Designing a minibinder for a Rieske domain protein

How can one small protein satisfy a surface that mixes charged side chains, greasy patches, polar loops and exposed backbone? Each polar group it buries gives up water and needs a partner in return. This is the problem posed by our target, a Rieske domain-containing protein from an Ignavibacteria bacterium.

Target sequence: MSSVENFVKICKVSDLPERKGVRVEIEEHDLAIFKIGTEIFVISNICPHNHTSQMFNGHLNNYSISCPVHGWIFDLRTGKTLSNNSNIKTYEIKIEDDYLFVKLPKSYYKW

The binder has 70 residues, arranged as two helices and a short strand.

Starting sequence: QQQQKLDALFKNYSYKTYQAYMTIRYLAENKLDKEQYKKYYKQKKKLYREMDKELDKILGKGKTIRVKRN

Structure prediction before any mutation:
């Protein structure tokens, strides 16, 4: 069950649009990136309610992101919902030399 | 209405997408047979791409980046 997590280079921060989600597909991971000013948040792109891959198309209000399919709302900073038990996964990031890195477990395929 | 279209789409896809997602998560989290993982990942990927085409018609397209780990 254990996995080793490493930072993976994703994209240039300067290429990310302001307050508009971007979907990232890497190995088995499906992620959504949101840039708000100088802050960047990465969450699962898969809504835990309906399991659609649409969180990147969600509606952003301050630090809350809503799934466009059924409107569940999550805090980008913590992944917590306001009214439901299923939280959305958030990911640790770092920024180096204008590149966004996301901490991800190693792919099963790279054993 | 947009919500009615979403509801109809999910009536058609909901069980299959749930099953596909959970199967892949289970295989990946438990480090199971690599060939079985690849097989089900292909099936899940195909299903989600079909559903995403319908969702794009309802919600509009967005930006996607595909990344390879070095």
């Amino acid at each position: 069950m254990s996995s080793v997590e490493n930072f993976v280079k994703i994209c240039k921060v300067s290429d990310l649009p302001e307050r508009k989600g971007v979907r990232v597909e890497i190995e088995e991971h499906d992620l959504a990136i949101f840039k708000i000013g100088t802050e960047i948040f990465v969450i699962s792109n898969i809504c835990p309610h309906n399991h659609t891959s649409q969180m990147f198309n969600g509606h952003l209000n301050n630090y809350s992101i809503s799934c466009p399919v059924h409107g569940w709302i999550f805090d980008l900073r913590t992944g917590k919902t306001l009214s439901n038990n299923s939280n959305i996964k958030t990911y640790e990031i770092k920024i180096e030399d204008d590149y966004l890195f996301v901490k991800l477990p190693k792919s099963y395929y790279k054993w | 209405q947009q919500q009615q279209k979403l509801d109809a789409l999910f009536k058609n896809y909901s069980y299959k997408t749930y099953q596909a997602y959970m199967t892949i998560r289970y295989l990946a989290e438990n480090k199971l047979d690599k060939e079985q993982y690849k097989k089900y990942y292909k099936q899940k990927k195909k299903l989600y791409r079909e559903m995403d085409k319908e969702l794009d018609k309802i919600l509009g397209k967005g930006k996607t980046i595909r990344v390879k780990r070095n």

All structures, and the direction of every change in binding, come from computation and are not confirmed by experiment. Each candidate is made from the best design so far, the parent, and compared with it. Residues belong to the binder unless marked as the target's.

1. What follows from R to G at position 66 and R to D at position 69? In the strand, R66 forms a salt bridge with target E25. R69, in the loop beyond, pairs with target E27 and also contacts target V8 and P105.

Prediction: Computed affinity decreases, and the parent stays. The candidate cannot be placed reliably on the target. Plausibly, removing two positive charges and adding a negative one suits this acidic stretch poorly.

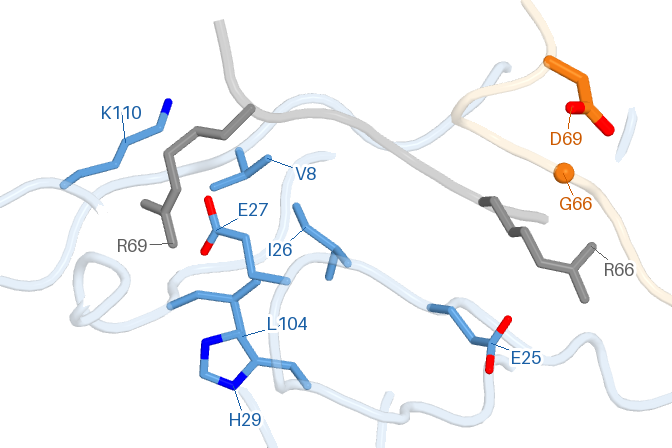
R to G at 66 and R to D at 69 are overlaid on the parent's pose, with old side chains gray, new ones orange and target residues, including E25 and E27, blue. Throughout, dashed lines are the polar contacts of just the one model drawn; the description keeps to bonds found in a majority of the models.

2. What about Y to H at position 48, D to P at position 52 and R to L at position 66? On the second helix, Y48 hydrogen-bonds to the backbone of target H51 and touches target S53, while D52 pairs with target R23. R66 pairs with target E25.

Prediction: This is expected to be a far weaker binder and is discarded. No dependable binding arrangement emerges. Proline may disrupt the helix, although all three mutations share suspicion.

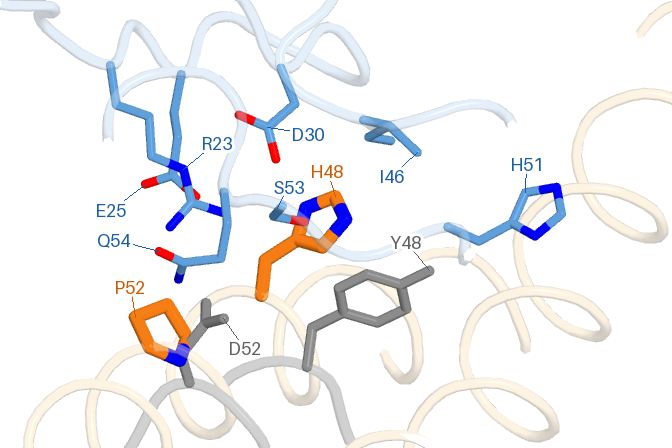
Y to H at 48 and D to P at 52 are overlaid on the parent's pose near target R23, H51 and S53.

3. Do F to W at position 10 and Y to F at position 21 matter? Both lie on the first helix, F10 against target V69 and H70, Y21 against target I46 and H51.

Prediction: Modelled affinity hardly moves, so the parent remains. W10 meets target N50 and H70, and F21 keeps target H51. These positions seem to tolerate different aromatic rings.

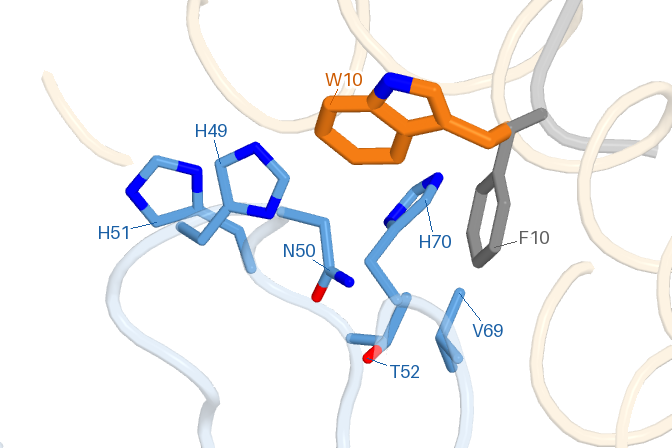
F to W at 10 appears with target N50, V69 and H70.

4. How do F to Y at position 10 and K to I at position 63 fare? F10 rests on target V69 and H70. K63, in the strand, touches target V22 and pairs its backbone with that of target R23.

Prediction: Predicted affinity increases, giving a new parent. Y10 contacts target N50 and H70, and I63 keeps the lysine's partners. Isoleucine may suit both the strand and its greasy neighbor, but neither mutation is tested alone.

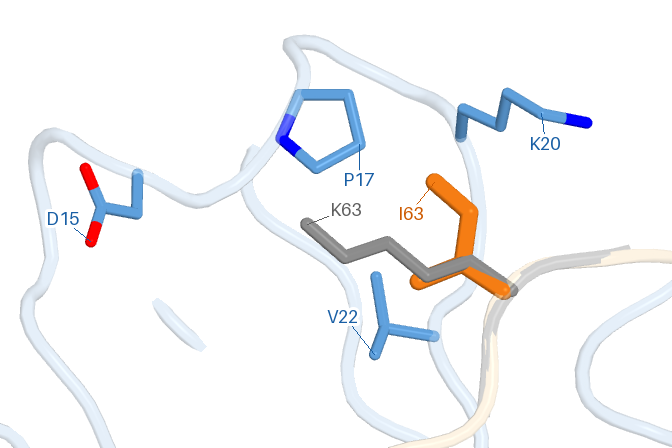
K to I at 63 appears with target P17, K20 and V22.

5. What comes of K to R at position 42, L to V at position 55 and L to R at position 59? Along the second helix, K42 has no regular partner, L55 touches target T52 and Q54, and L59 touches target Q54 and P68.

Prediction: The set is computed to be favorable and is carried forward. V55 retains target Q54, R59 meets target N57, and R42 stays free. The binder shifts, bringing Y10 onto target P68 and V69, and S14 onto target N50. The gain may reflect this reseating.

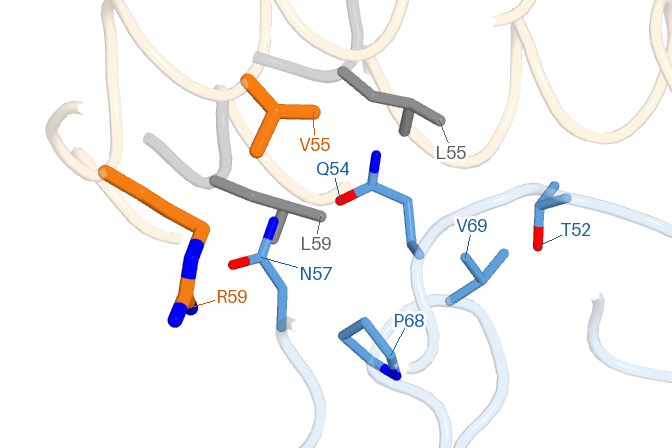
L to V at 55 and L to R at 59 appear with target Q54, N57 and P68.

6. What happens with Y to F at position 18, K to F at position 34 and K to S at position 38? These helical residues contact target N50, W111 and Y109, respectively.

Prediction: The candidate roughly ties by the score and is not kept. F18 preserves the tyrosine's contacts. F34 covers target Y109 and W111, perhaps offsetting the loss of target Y109 by S38 and Y37.

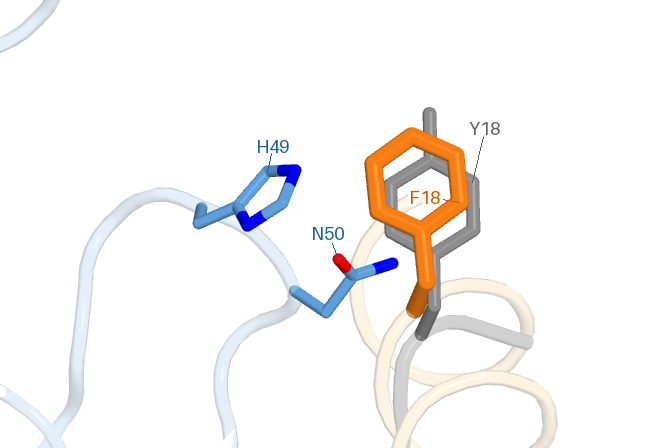
Y to F at 18 appears beside target H49 and N50.

7. Which way do K to R at position 44 and D to N at position 52 take us? K44, on the second helix, lacks a lasting contact. D52 forms a salt bridge with target R23 and a hydrogen bond with target Q54.

Prediction: This is expected to be a stronger binder and becomes the parent. R44 hydrogen-bonds to the backbone of target E28, and N52 lies against target F56. The salt bridge appears dispensable, though either mutation could supply the gain.

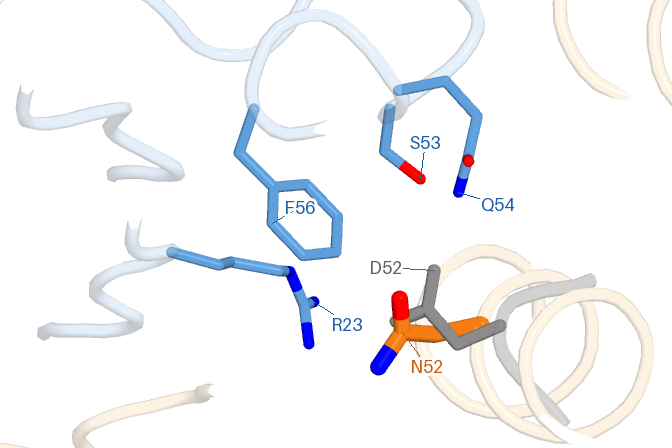
D to N at 52 appears with target R23, Q54 and F56.

8. What if we combine Y to F at position 18, Y to M at position 48, R to K at position 49 and R to L at position 59? Y18 contacts target N50, and Y48 target I46, H51 and S53. R49 pairs with target E25, and R59 touches target N57.

Prediction: Predicted affinity decreases sharply, and the parent stands. M48 touches target T52 and S53 but cannot supply the hydroxyl's bond to target H51. K49 and L59 disengage, and F18 only grazes target H51. The lost polar bonds at 48 and 49 are likely contributors.

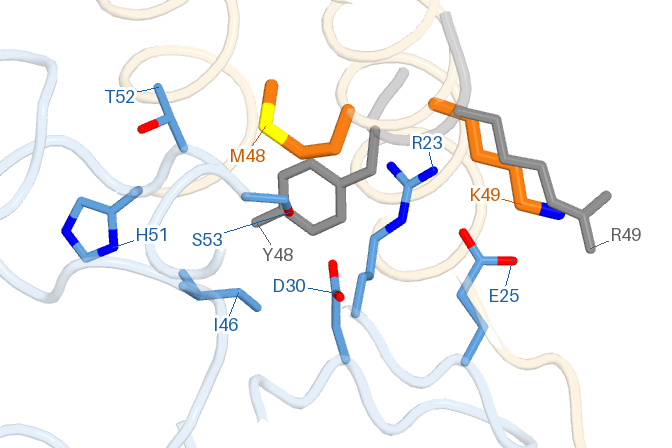
Y to M at 48 and R to K at 49 appear with target E25, H51 and S53.

9. How about Y to D at position 10, Y to I at position 37, V to S at position 55 and I to Y at position 63? Y10 covers target Q54, P68 and V69, and Y37 meets target W111. V55 touches target Q54, and I63 target P17 and V22.

Prediction: Inferior by the score, this candidate is dropped. D10 keeps only target V69, and I37 loses its partner. S55 hydrogen-bonds to target Q54, while Y63 preserves the existing contacts. Reduced aromatic packing at 10 and 37 may be the cost.

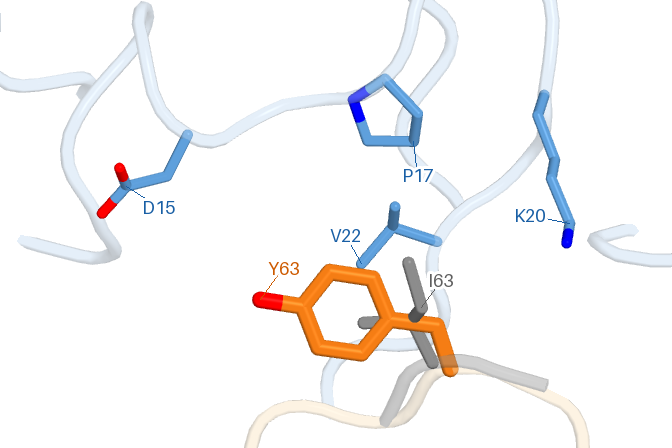
I to Y at 63 appears with target P17 and V22.

10. What do Y to A at position 48 and V to I at position 67 do? Y48 contacts target I46, H51 and S53. In the strand, V67 rests on target I10 and I26 and bonds to the backbone of target E25.

Prediction: The pair is computed to be unfavorable and is set aside. I67 keeps the valine's contacts, whereas A48 scarcely reaches the target, making the missing tyrosine the likelier cause.

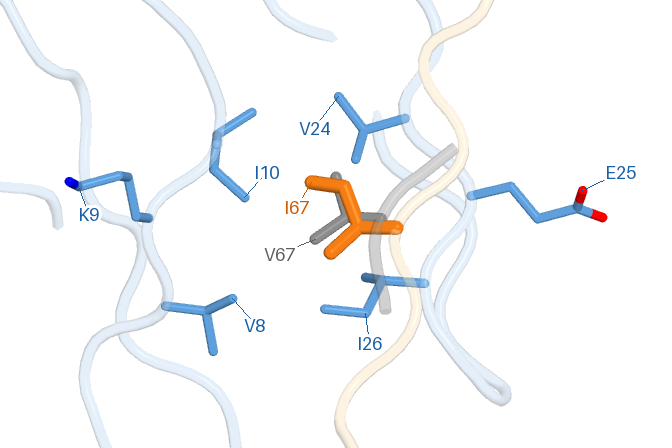
V to I at 67 appears with target I10, E25 and I26.

11. What results from L to T at position 32 and R to H at position 44? L32, in the loop between the helices, just brushes target W111. R44 bonds to the backbone of target E28.

Prediction: A much weaker binder is expected, so the parent stays. T32 remains peripheral, H44 finds no stable partner, and R49 loses its salt bridge to target E25. Less positive charge beside this acidic stretch may be responsible.

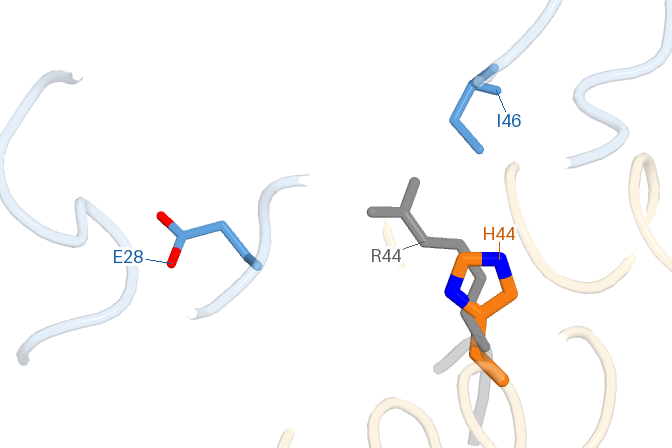
R to H at 44 appears with target E28 and I46.

12. Where do S to E at position 14 and R to L at position 59 lead? S14, on the first helix, touches target N50, and R59 touches target N57.

Prediction: Computed affinity is essentially unchanged, and the parent is retained. E14 hydrogen-bonds to target N50 and H70, and L59 keeps target N57. The new bonds may merely repay the cost of stripping water from glutamate.

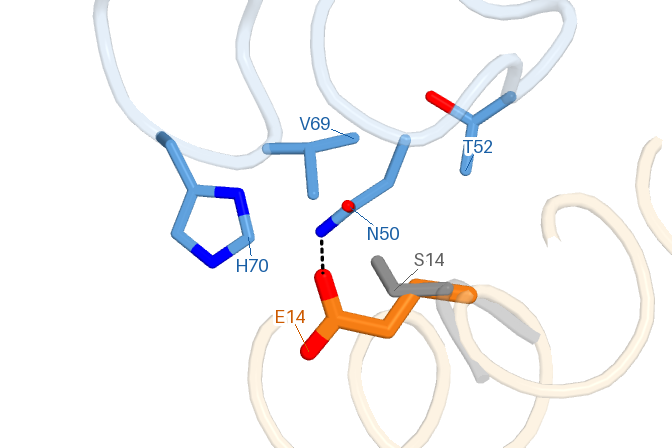
S to E at 14 appears with target N50 and H70.

13. What should we expect from Y to F at position 41, N to L at position 52 and R to Y at position 69? Y41 touches target E28, and N52 target F56. R69 pairs with target E27 and contacts target V8 and P105.

Prediction: The candidate is about level by the score and is not adopted. F41 moves to target Y108 and Y109, and L52 adds target R23. Y69 trades the salt bridge for packing and hydrogen bonds around target N6, L104 and K106. Gains and losses may cancel.

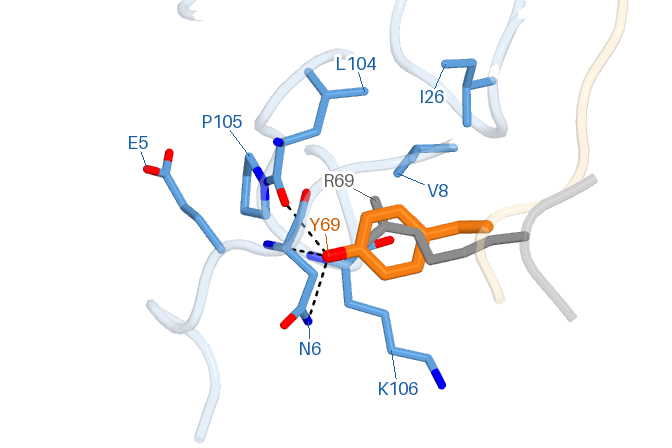
R to Y at 69 appears with target N6, V8, L104 and K106.

14. What is the effect of S to E at position 14, Y to L at position 41, K to R at position 45 and V to I at position 67? S14 touches target N50, Y41 target E28, K45 target E25, and V67 target I10, E25 and I26.

Prediction: Predicted affinity increases, and this becomes the parent. E14 bonds to target N50 and H70, L41 spans target E28, Y108 and Y109, R45 adds a salt bridge to target E28, and I67 keeps the same partners. E14 and I67 also occur in candidates that do not improve, which hints at 41 and 45 without isolating either.

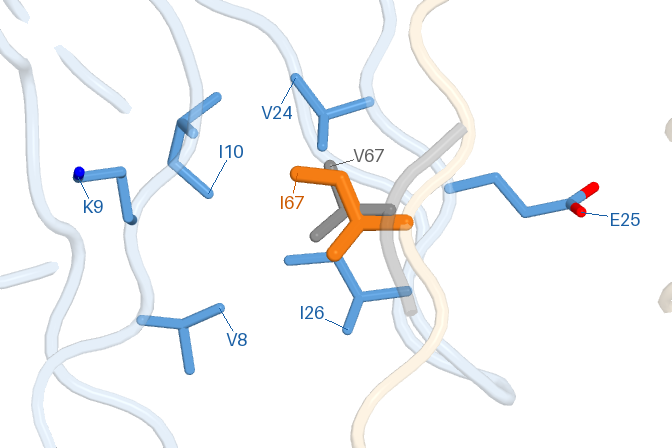
V to I at 67 is shown among target I10, V24 and I26.

15. How does the design respond to L to F at position 27 and K to M at position 38? L27, on the first helix, skims target W111. K38, on the second, lies against target Y109.

Prediction: The pair is computed to be roughly neutral and is left behind. F27 still hardly reaches target W111, and M38 releases target Y109, suggesting that these positions contribute little.

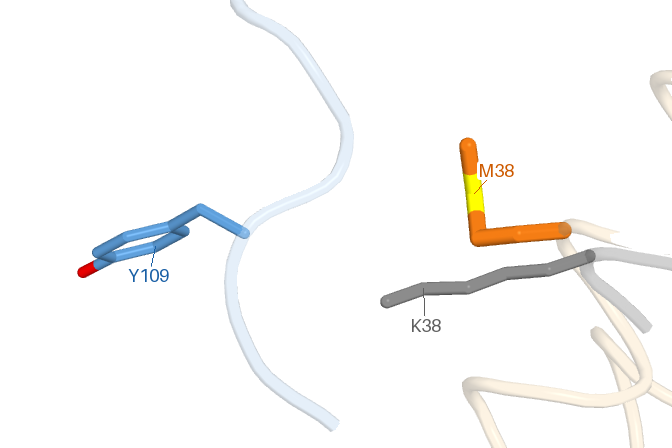
K to M at 38 appears beside target Y109.

16. What do we get from Y to Q at position 18 and Y to A at position 48? Y18 rests on target N50. Y48 lies against target I46 and S53 and bonds to the backbone of target H51.

Prediction: The candidate is far inferior by the score, and the parent holds. Both replacements make only glancing contact. The drop exceeds that of candidate 10, so the ring at 18 may matter too, though the parents and accompanying mutations differ.

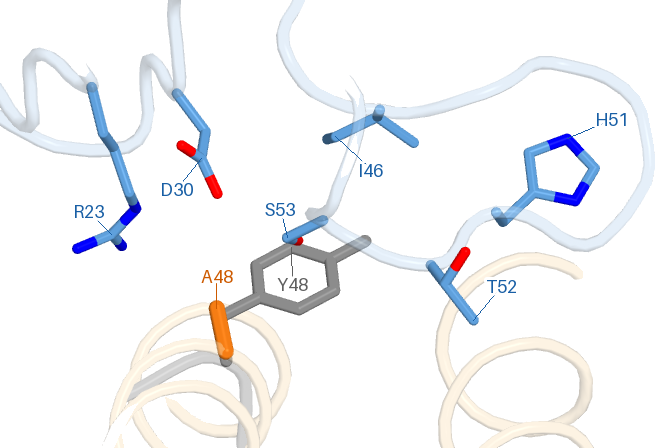
Y to A at 48 appears with target I46, H51 and S53.

The best design is candidate 14, which inherits the mutations of candidates 4, 5 and 7 and is expected to be a far stronger binder than the start.

Final sequence: QQQQKLDALYKNYEYKTYQAYMTIRYLAENKLDKEQYKKYLRQRRKLYREMNKEVDKIRGKGITIRIKRN

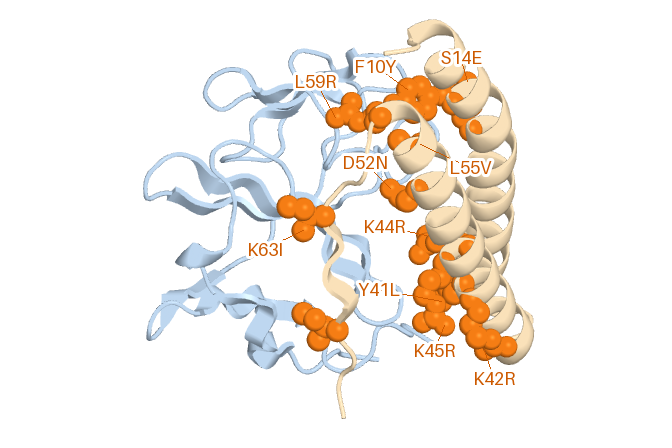
The final complex shows the target in pale blue and the binder in pale orange, with side chains that differ from the start as orange spheres.

What, then, does this target want? Because mutations always come in groups, each assignment is an inference. The predictions favor a strand whose backbone pairs with target R23 and E25, with hydrophobic side chains at 63, 65 and 67 covering target V22, I10 and I26. They also favor arginines at 44, 45, 49 and 66 around the acidic stretch from target E25 to E28, while 69 appears to accept arginine or tyrosine.

Against the target's loops, the predictions favor aromatic rings at 10 and 18 and especially tyrosine at 48, which combines packing with a hydrogen bond to target backbone. Every candidate that replaces it loses ground. They disfavor designs with proline at 52, histidine at 44, or aspartate at 10 or 69, and extra contacts alone do not ensure higher predicted affinity.